The target is a YlxR domain-containing protein from Actinomycetota.

Target sequence: MNPVRTCIGCRSRSQKNVLLRIVSVDSQVVVDVNAVLPGRGAWIHPTRACFDSAVKRRAFGRAFRVSSSLDTQPLENRLNG

Starting nanobody (VHH), numbered sequentially along the chain: DVQLVESGGGLVQPGGSLRLSCAASGFTSLIEIEGWFRQAPGKEREFIGAIILSSGSTFYAVSVKGRFTISRDNSKNTLYLQMNSLRPEDTAVYYCAAQTYDRSTGKDSLYWGQGTLVTVSS

Predicted structure:
């Protein structure tokens, strides 16, 4: 049985192995594939399309339950294109 | 071979300071994040803080914010943890860790050092 998670960008359900695990720490969105960093986890496809959708819909703040702006550059560095 | 080697641990009095070092060697993939963790006897490993190498940004656990500072000397490939205003509850084995991403394989890896003991006691 493969764990399934919802991408916060496109809202599609996918197996965890095609998604990046991300967390919010100190107002930054960082990739935490080994689940060693503190905080609530969220999942996203590592694509420009899903990243842009998440930004447009303000999905990062909602997923991490924060109202302040988040620095997404660490995640953006992992995208394909 | 990939290695992370901590040093600088020891015995220090409450209120004192100590600087830990973590020398990295043998890495062929770029390190994305380097960080510090600690584990006290009978407790789970606790995140202390980390640095994102691409930006130089640092972030810390609430328990150490304002007392501990992370820095990195990229020319020496060495991560530092400056610990000030030390308390008995800071007593633990301190570990450094490095997260890498290998673009050729698409694999993430997490490497750990051996740990260095810090004891804060009168």
């Amino acid at each position: 049985m493969n764990p399934v998670r919802t991408c916060i960008g496109c809202r599609s359900r996918s197996q965890k192995n095609v998604l990046l695990r991300i967390v919010s720490v100190d107002s930054q969105v960082v990739v935490d594939v080994n689940a060693v960093l503190p905080g609530r986890g969220a999942w996203i496809h590592p694509t420009r399309a899903c990243f842009d959708s998440a930004v447009k819909r303000r999905a990062f703040g909602r997923a991490f339950r924060v109202s302040s702006s988040l620095d997404t550059q660490p995640l953006e560095n992992r995208l394909n294109g | 071979d990939v290695q992370l080697v901590e040093s600088g641990g020891g015995l220090v009095q409450p209120g004192g300071s100590l600087r830990l070092s973590c020398a990295a060697s043998g890495f062929t993939s770029l390190i994305e994040i380097e960080g510090w963790f600690r584990q006290a006897p009978g407790k789970e490993r606790e995140f202390i803080g980390a640095i994102i190498l691409s930006s130089g940004s640092t972030f810390y656990a609430v328990s150490v914010k304002g007392r501990f500072t992370i820095s990195r000397d990229n020319s020496k490939n060495t991560l530092y943890l400056q610990m000030n205003s030390l308390r008995p509850e800071d007593t633990a084995v301190y570990y450094c860790a490095a997260q890498t991403y290998d673009r050729s394989t698409g694999k993430d890896s997490l490497y750990w050092g051996q740990g260095t003991l810090v004891t804060v006691s009168s």

All structures and outcomes described here were computed rather than measured.

## Round 1

The pair p.Ile52Trp/p.Gln99Leu was strongly disfavored by the calculation relative to the starting design. Binder Ile52 in CDR2 had rested against target Val30 and Pro74, while Gln99 in CDR3 had hydrogen-bonded to the backbone of target Val31. The variant could not be placed reliably, perhaps because the indole was too bulky or because leucine's side chain cannot hydrogen-bond.

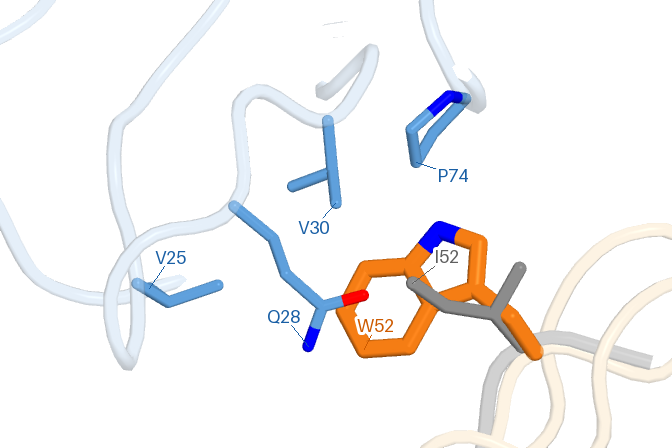
The p.Ile52Trp mutation is overlaid on the earlier pose, with the old side chain gray, the new one orange, and target Val25, Gln28, Val30 and Pro74 blue. Each close-up shows one of several predicted models, with close polar atoms joined by dashes; only those that persist from model to model count as bonds in the text.

## Round 2

The mutations p.Phe59Tyr/p.Tyr101Trp were predicted to be beneficial and gave the new running best. In CDR2, the ring at 59 traded target Val25, Asp26 and Leu37 for Pro38. In CDR3, Trp101 still lay against target Arg78, plausibly offering the cation a broader aromatic face. Binder Ile33 also gained contact with target Asp32 and Val36, and binder Gln99 with Asp32.

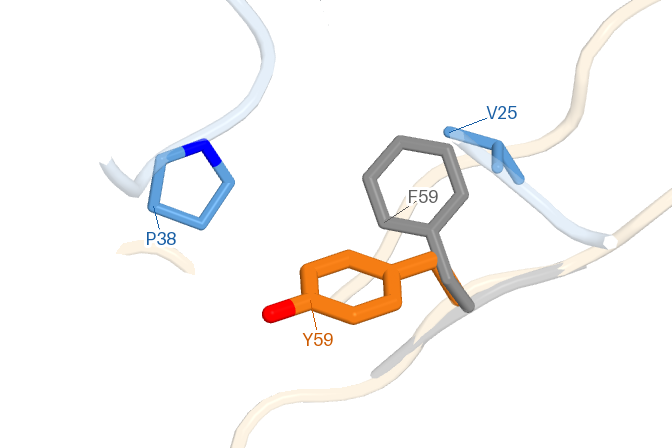
The p.Phe59Tyr mutation is shown in the new pose beside target Val25 and Pro38.

## Round 3

With p.Gln99Tyr/p.Trp101Tyr, the design came out far behind in the prediction. Binder Gln99 had touched target Asp32 and hydrogen-bonded to the backbone of Val31, Val33 and Asn34; the variant had no dependable binding mode. Since the starting design had accommodated Tyr101, the ring at 99 was the likelier cause.

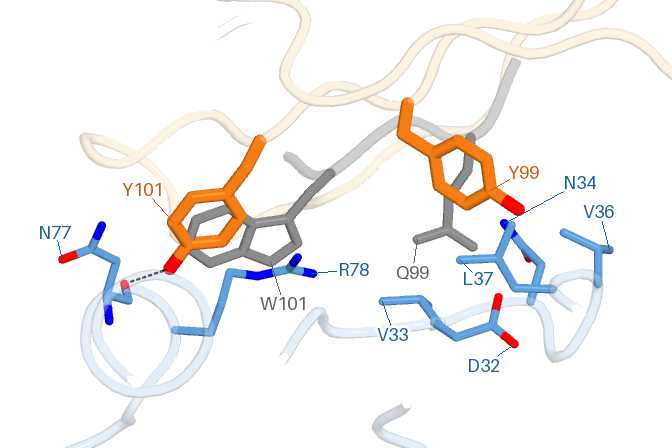
The p.Gln99Tyr/p.Trp101Tyr pair appears with target Asp32, Val33, Asn34 and Arg78.

## Round 4

The combination p.Trp101Asp/p.Ser109Trp was expected to reduce affinity sharply. Aspartate removed the ring covering target Arg78, while tryptophan added bulk to CDR3 where serine had only grazed target Asn34. No convincing complex emerged, and either mutation could have been responsible.

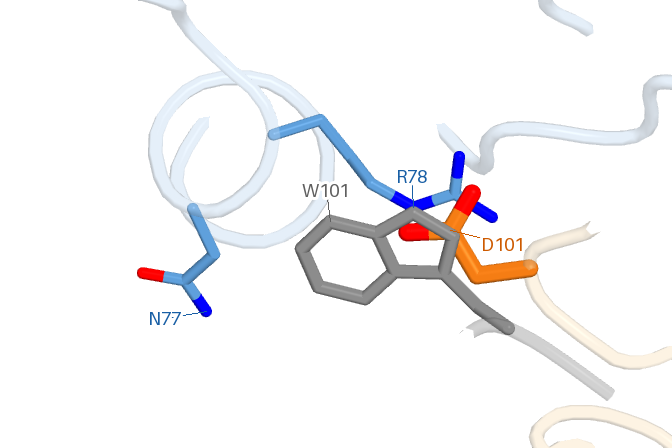
The p.Trp101Asp mutation is overlaid on the earlier pose near target Asn77 and Arg78.

## Round 5

The calculation heavily disfavored p.Ser55Gly/p.Leu110Tyr. Ser55 in CDR2 had hydrogen-bonded to target Gln28, and Leu110 in CDR3 had leaned on target Asn34. Glycine lacks the hydroxyl and tyrosine needs more room, either of which might explain the variant's uncertain placement.

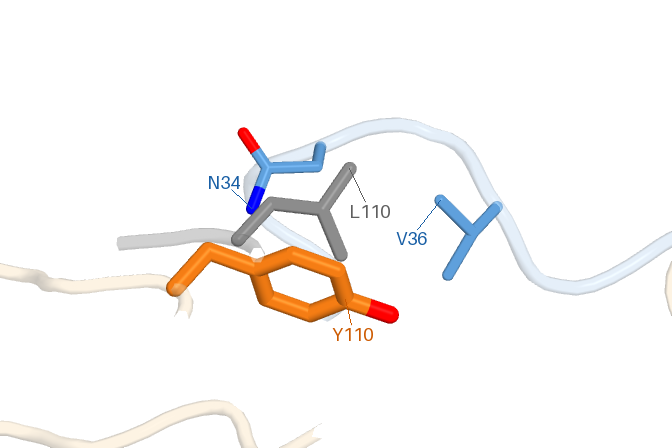
The p.Leu110Tyr mutation is drawn with target Asn34 and Val36.

## Round 6

The pair p.Gln99Leu/p.Leu110His was predicted to be highly deleterious. Leucine could not reproduce the hydrogen bonds from binder Gln99 to the target backbone, and histidine replaced an aliphatic neighbor of target Asn34 with a polar ring. As with the earlier Leu99 variant, no reliable pose resulted.

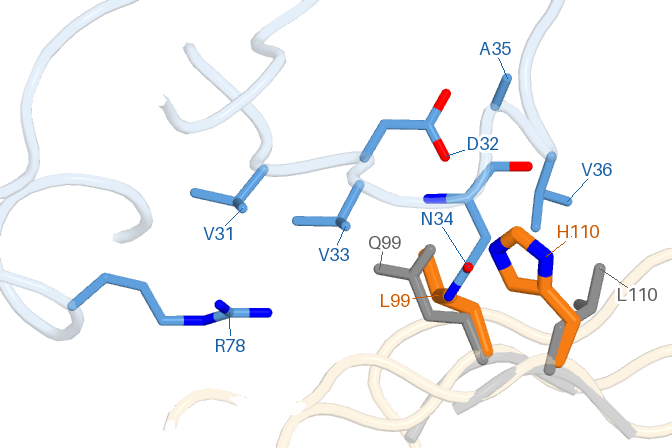
The p.Gln99Leu/p.Leu110His pair is overlaid on the earlier pose along target Val31 to Val36.

## Round 7

The variant p.Ser55His/p.Gln99Tyr fell far behind the running best in the prediction. It replaced side chains that had hydrogen-bonded to target Gln28 and the target backbone with larger rings. Its position on the target was uncertain, adding to the suspicion that Tyr99 fitted poorly.

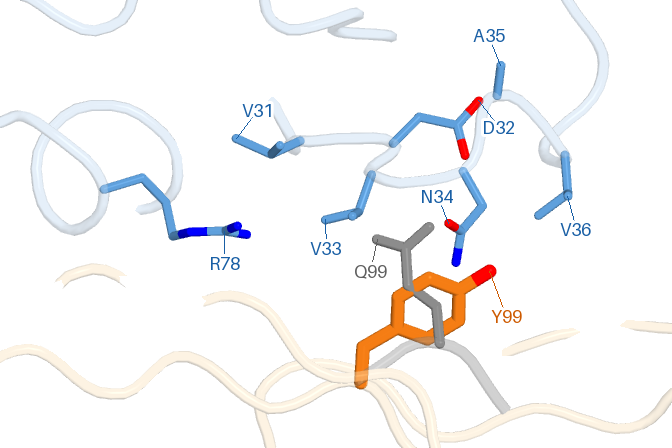
The p.Gln99Tyr mutation appears with target Val31 to Val36 and Arg78.

## Round 8

A large loss of affinity was expected from p.Ser57Gln/p.Trp101Asp. Ser57 in CDR2 had nestled against target Asp26, hydrogen-bonding to it and to Gln28, a spacing that glutamine may overshoot. Neither Asp101 variant gave a trustworthy pose, suggesting that a charge opposite to target Arg78 was no substitute for a ring, although the mutation was not tested alone.

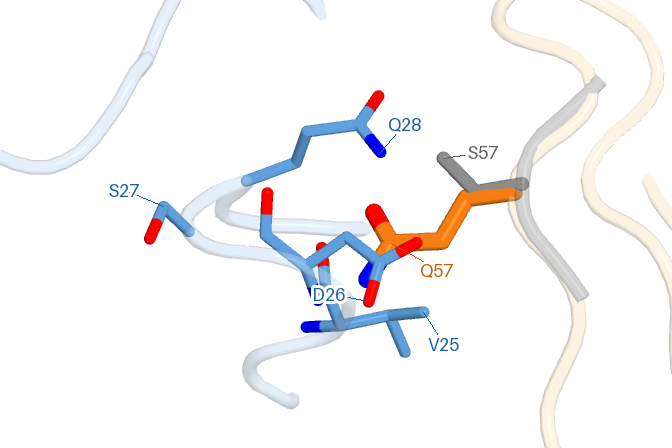
The p.Ser57Gln mutation is overlaid on the earlier pose beside target Val25 to Gln28.

## Round 9

The calculation disfavored p.Gln99Met/p.Trp101Tyr. Binder Met99 exchanged glutamine's hydrogen bonds for nonpolar contact with target Val36 and Leu37, and Tyr101 stayed on target Arg78. Binder Ile52 and Tyr59 gained target Val25, but binder Ile33 lost target Asp32 and Val36. Unlike leucine or tyrosine at 99, methionine allowed a defined pose, perhaps because it is flexible and unbranched.

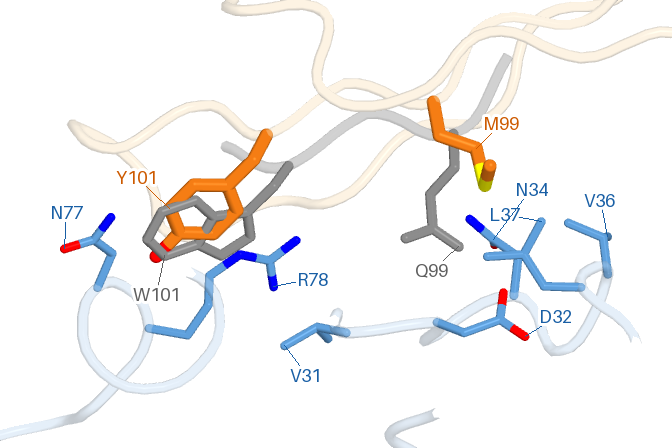
The p.Gln99Met/p.Trp101Tyr pair is shown with target Val36, Leu37 and Arg78.

## Round 10

The mutations p.Gln99Tyr/p.Leu110Pro were predicted to be severely deleterious. Tyrosine again removed the amide that bonded to the target backbone, and proline may have distorted CDR3 beside target Asn34. The modelled complex was too uncertain to separate these effects.

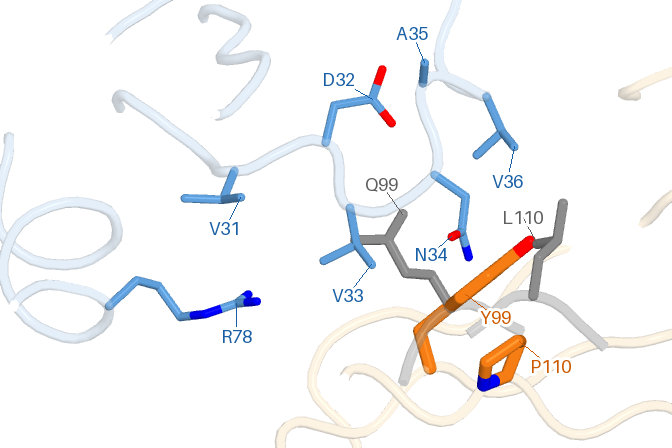
The p.Gln99Tyr/p.Leu110Pro pair is drawn with target Val31 to Val36.

## Round 11

The variant p.Trp101Tyr/p.Leu110Phe came out behind in the prediction, leaving the round 2 design as the running best. Tyr101 kept target Arg78, and Phe110 reached target Val36 as well as Asn34. Binder Ile52 and Tyr59 gained target Val25, and Tyr59 hydrogen-bonded to the target's Pro38 backbone. However, binder Ile33 and Gln99 lost target Asp32, and Ile33 also lost Val36. These losses, or the smaller ring at 101, may have outweighed the gains.

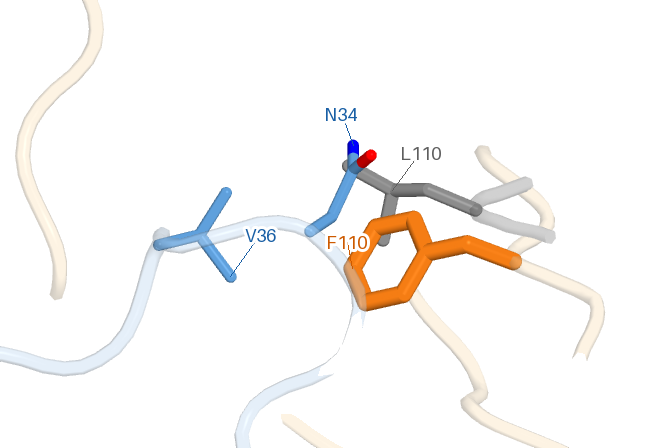
The p.Leu110Phe mutation appears beside target Asn34 and Val36.

## Round 12

The pair p.Tyr59Trp/p.Gln99Met was expected to enhance affinity and was carried forward. Trp59 left target Pro38 for Val25 and Leu37, while Met99 lay against target Asp32, Val33 and Leu37. Binder Ile52 gained target Val25 and binder Leu110 gained target Val36, though binder Ile33 lost target Asp32 and Val36. Fuller burial of this nonpolar surface plausibly offset glutamine's lost hydrogen bonds. Met99 had fallen behind in round 9, so the accompanying residues evidently mattered.

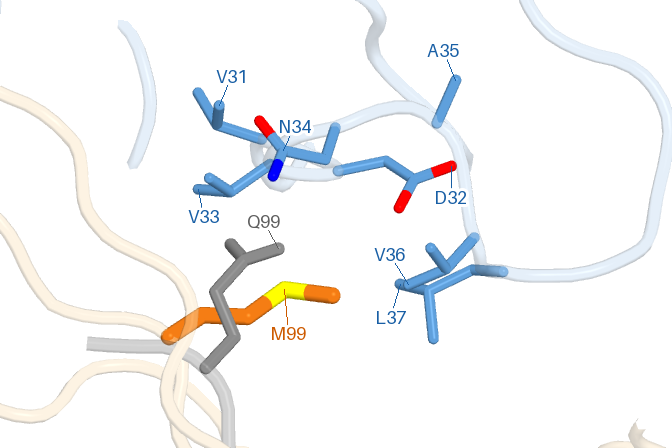
The p.Gln99Met mutation is shown along target Val31 to Leu37.

## Round 13

The calculation favored p.Ile33Val/p.Gly106Arg, which became the running best. In CDR1, the shorter Val33 only brushed target Val30, against which isoleucine had packed. In CDR3, Arg106 hydrogen-bonded to the backbone of target Arg78, whereas glycine had made no lasting contact. Binder Ile52 and Leu110 also picked up target Gln28 and Val33, respectively. Arginine's reach offered a plausible explanation, but neither mutation was isolated.

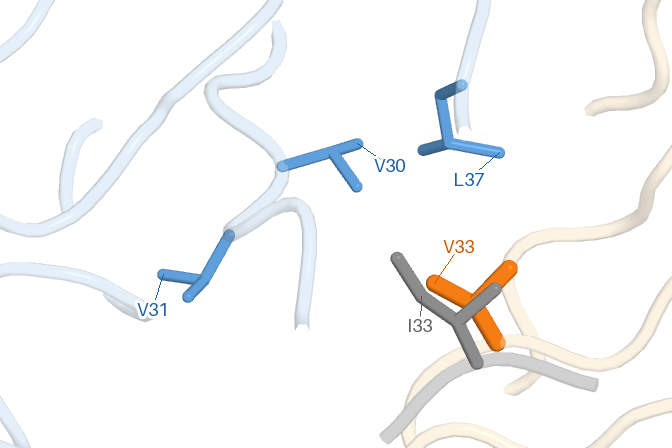
The p.Ile33Val mutation is drawn with target Val30, Val31 and Leu37.

## Round 14

Restoring the original aromatics with p.Trp59Phe/p.Trp101Tyr was predicted to be strongly deleterious. Phe59 still met target Val25 and Leu37, and Tyr101 still met target Arg78, so the contact partners did not explain the drop. The larger indoles may simply have covered them better.

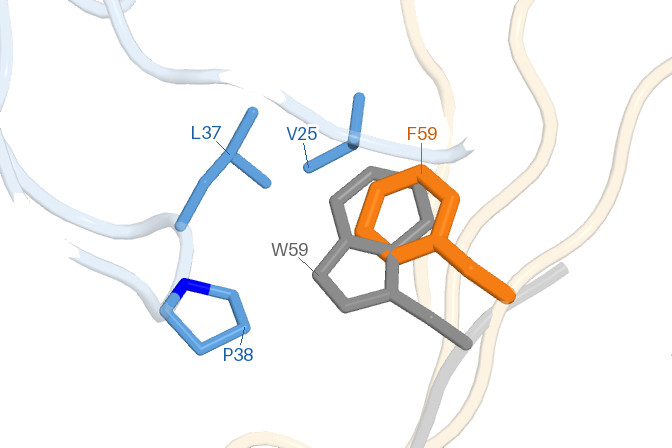
The p.Trp59Phe mutation appears with target Val25, Leu37 and Pro38.

## Round 15

With p.Glu32Asp/p.Ile52Met, the design came out far behind in the prediction. Binder Asp32 in CDR1 preserved glutamate's salt bridge to target Arg78, while Met52 kept target Gln28 and Val30 but exchanged Val25 for Pro74. These modest shifts did not readily explain so large a loss; side-chain length and branching may have mattered.

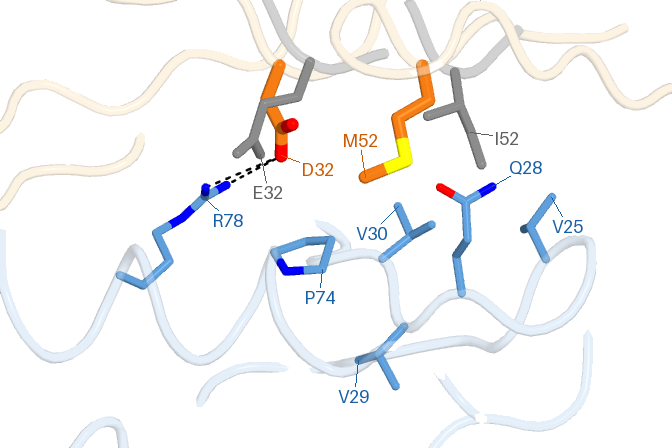
The p.Glu32Asp/p.Ile52Met pair is shown with target Val25, Gln28, Val30, Pro74 and Arg78.

## Round 16

The combination p.Arg106Tyr/p.Leu110Met was expected to reduce affinity and was not kept. Tyr106 gave up the hydrogen bond to target Arg78, instead touching target Asn80 and Gly81 and bonding to the Gly81 backbone. Met110 retained leucine's partners, target Val33, Asn34 and Val36. The end of the target chain may have been a poorer anchor, or methionine a looser fit.

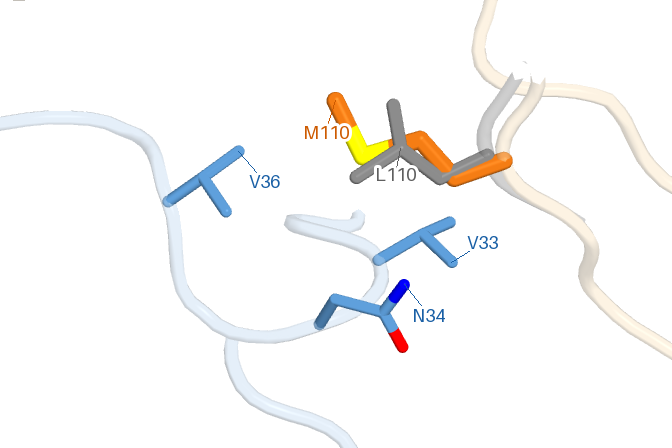
The p.Leu110Met mutation is drawn beside target Val33, Asn34 and Val36.

## What the predictions favored

The best design came from round 13 and was far ahead of the start in the prediction, with a confidently modelled interface. It carried p.Ile33Val/p.Phe59Trp/p.Gln99Met/p.Tyr101Trp/p.Gly106Arg.

Final sequence: DVQLVESGGGLVQPGGSLRLSCAASGFTSLIEVEGWFRQAPGKEREFIGAIILSSGSTWYAVSVKGRFTISRDNSKNTLYLQMNSLRPEDTAVYYCAAMTWDRSTRKDSLYWGQGTLVTVSS

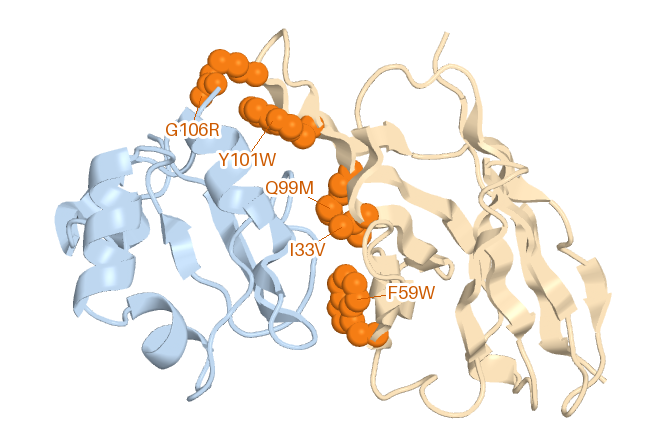
The final complex is shown with the target pale blue, the binder pale orange, and side chains that differ from the start as orange spheres.

The predictions favored hydrophobic cover for target Val25, Val30, Val33, Val36, Leu37 and Pro38. The binder supplied it through branched Ile52 and Leu110, broad Trp59, flexible Met99, and framework Phe37 and Phe47. Around target Arg78, they favored an indole at binder position 101, salt bridges from Glu32 and Asp108, and a long hydrogen-bond donor, Arg106, reaching the backbone. The small hydroxyl side chains of binder Ser55 and Ser57 served the polar patch at target Asp26 and Gln28.

Because mutations came in pairs, individual preferences remained inferences. Within that limit, the predictions argued against leucine or tyrosine at 99, aspartate at 101, shrinking the tryptophans at 59 and 101, shortening Glu32, and replacing Ile52, Ser55, Ser57, Arg106 or Leu110, even when the substitute touched the same target residues.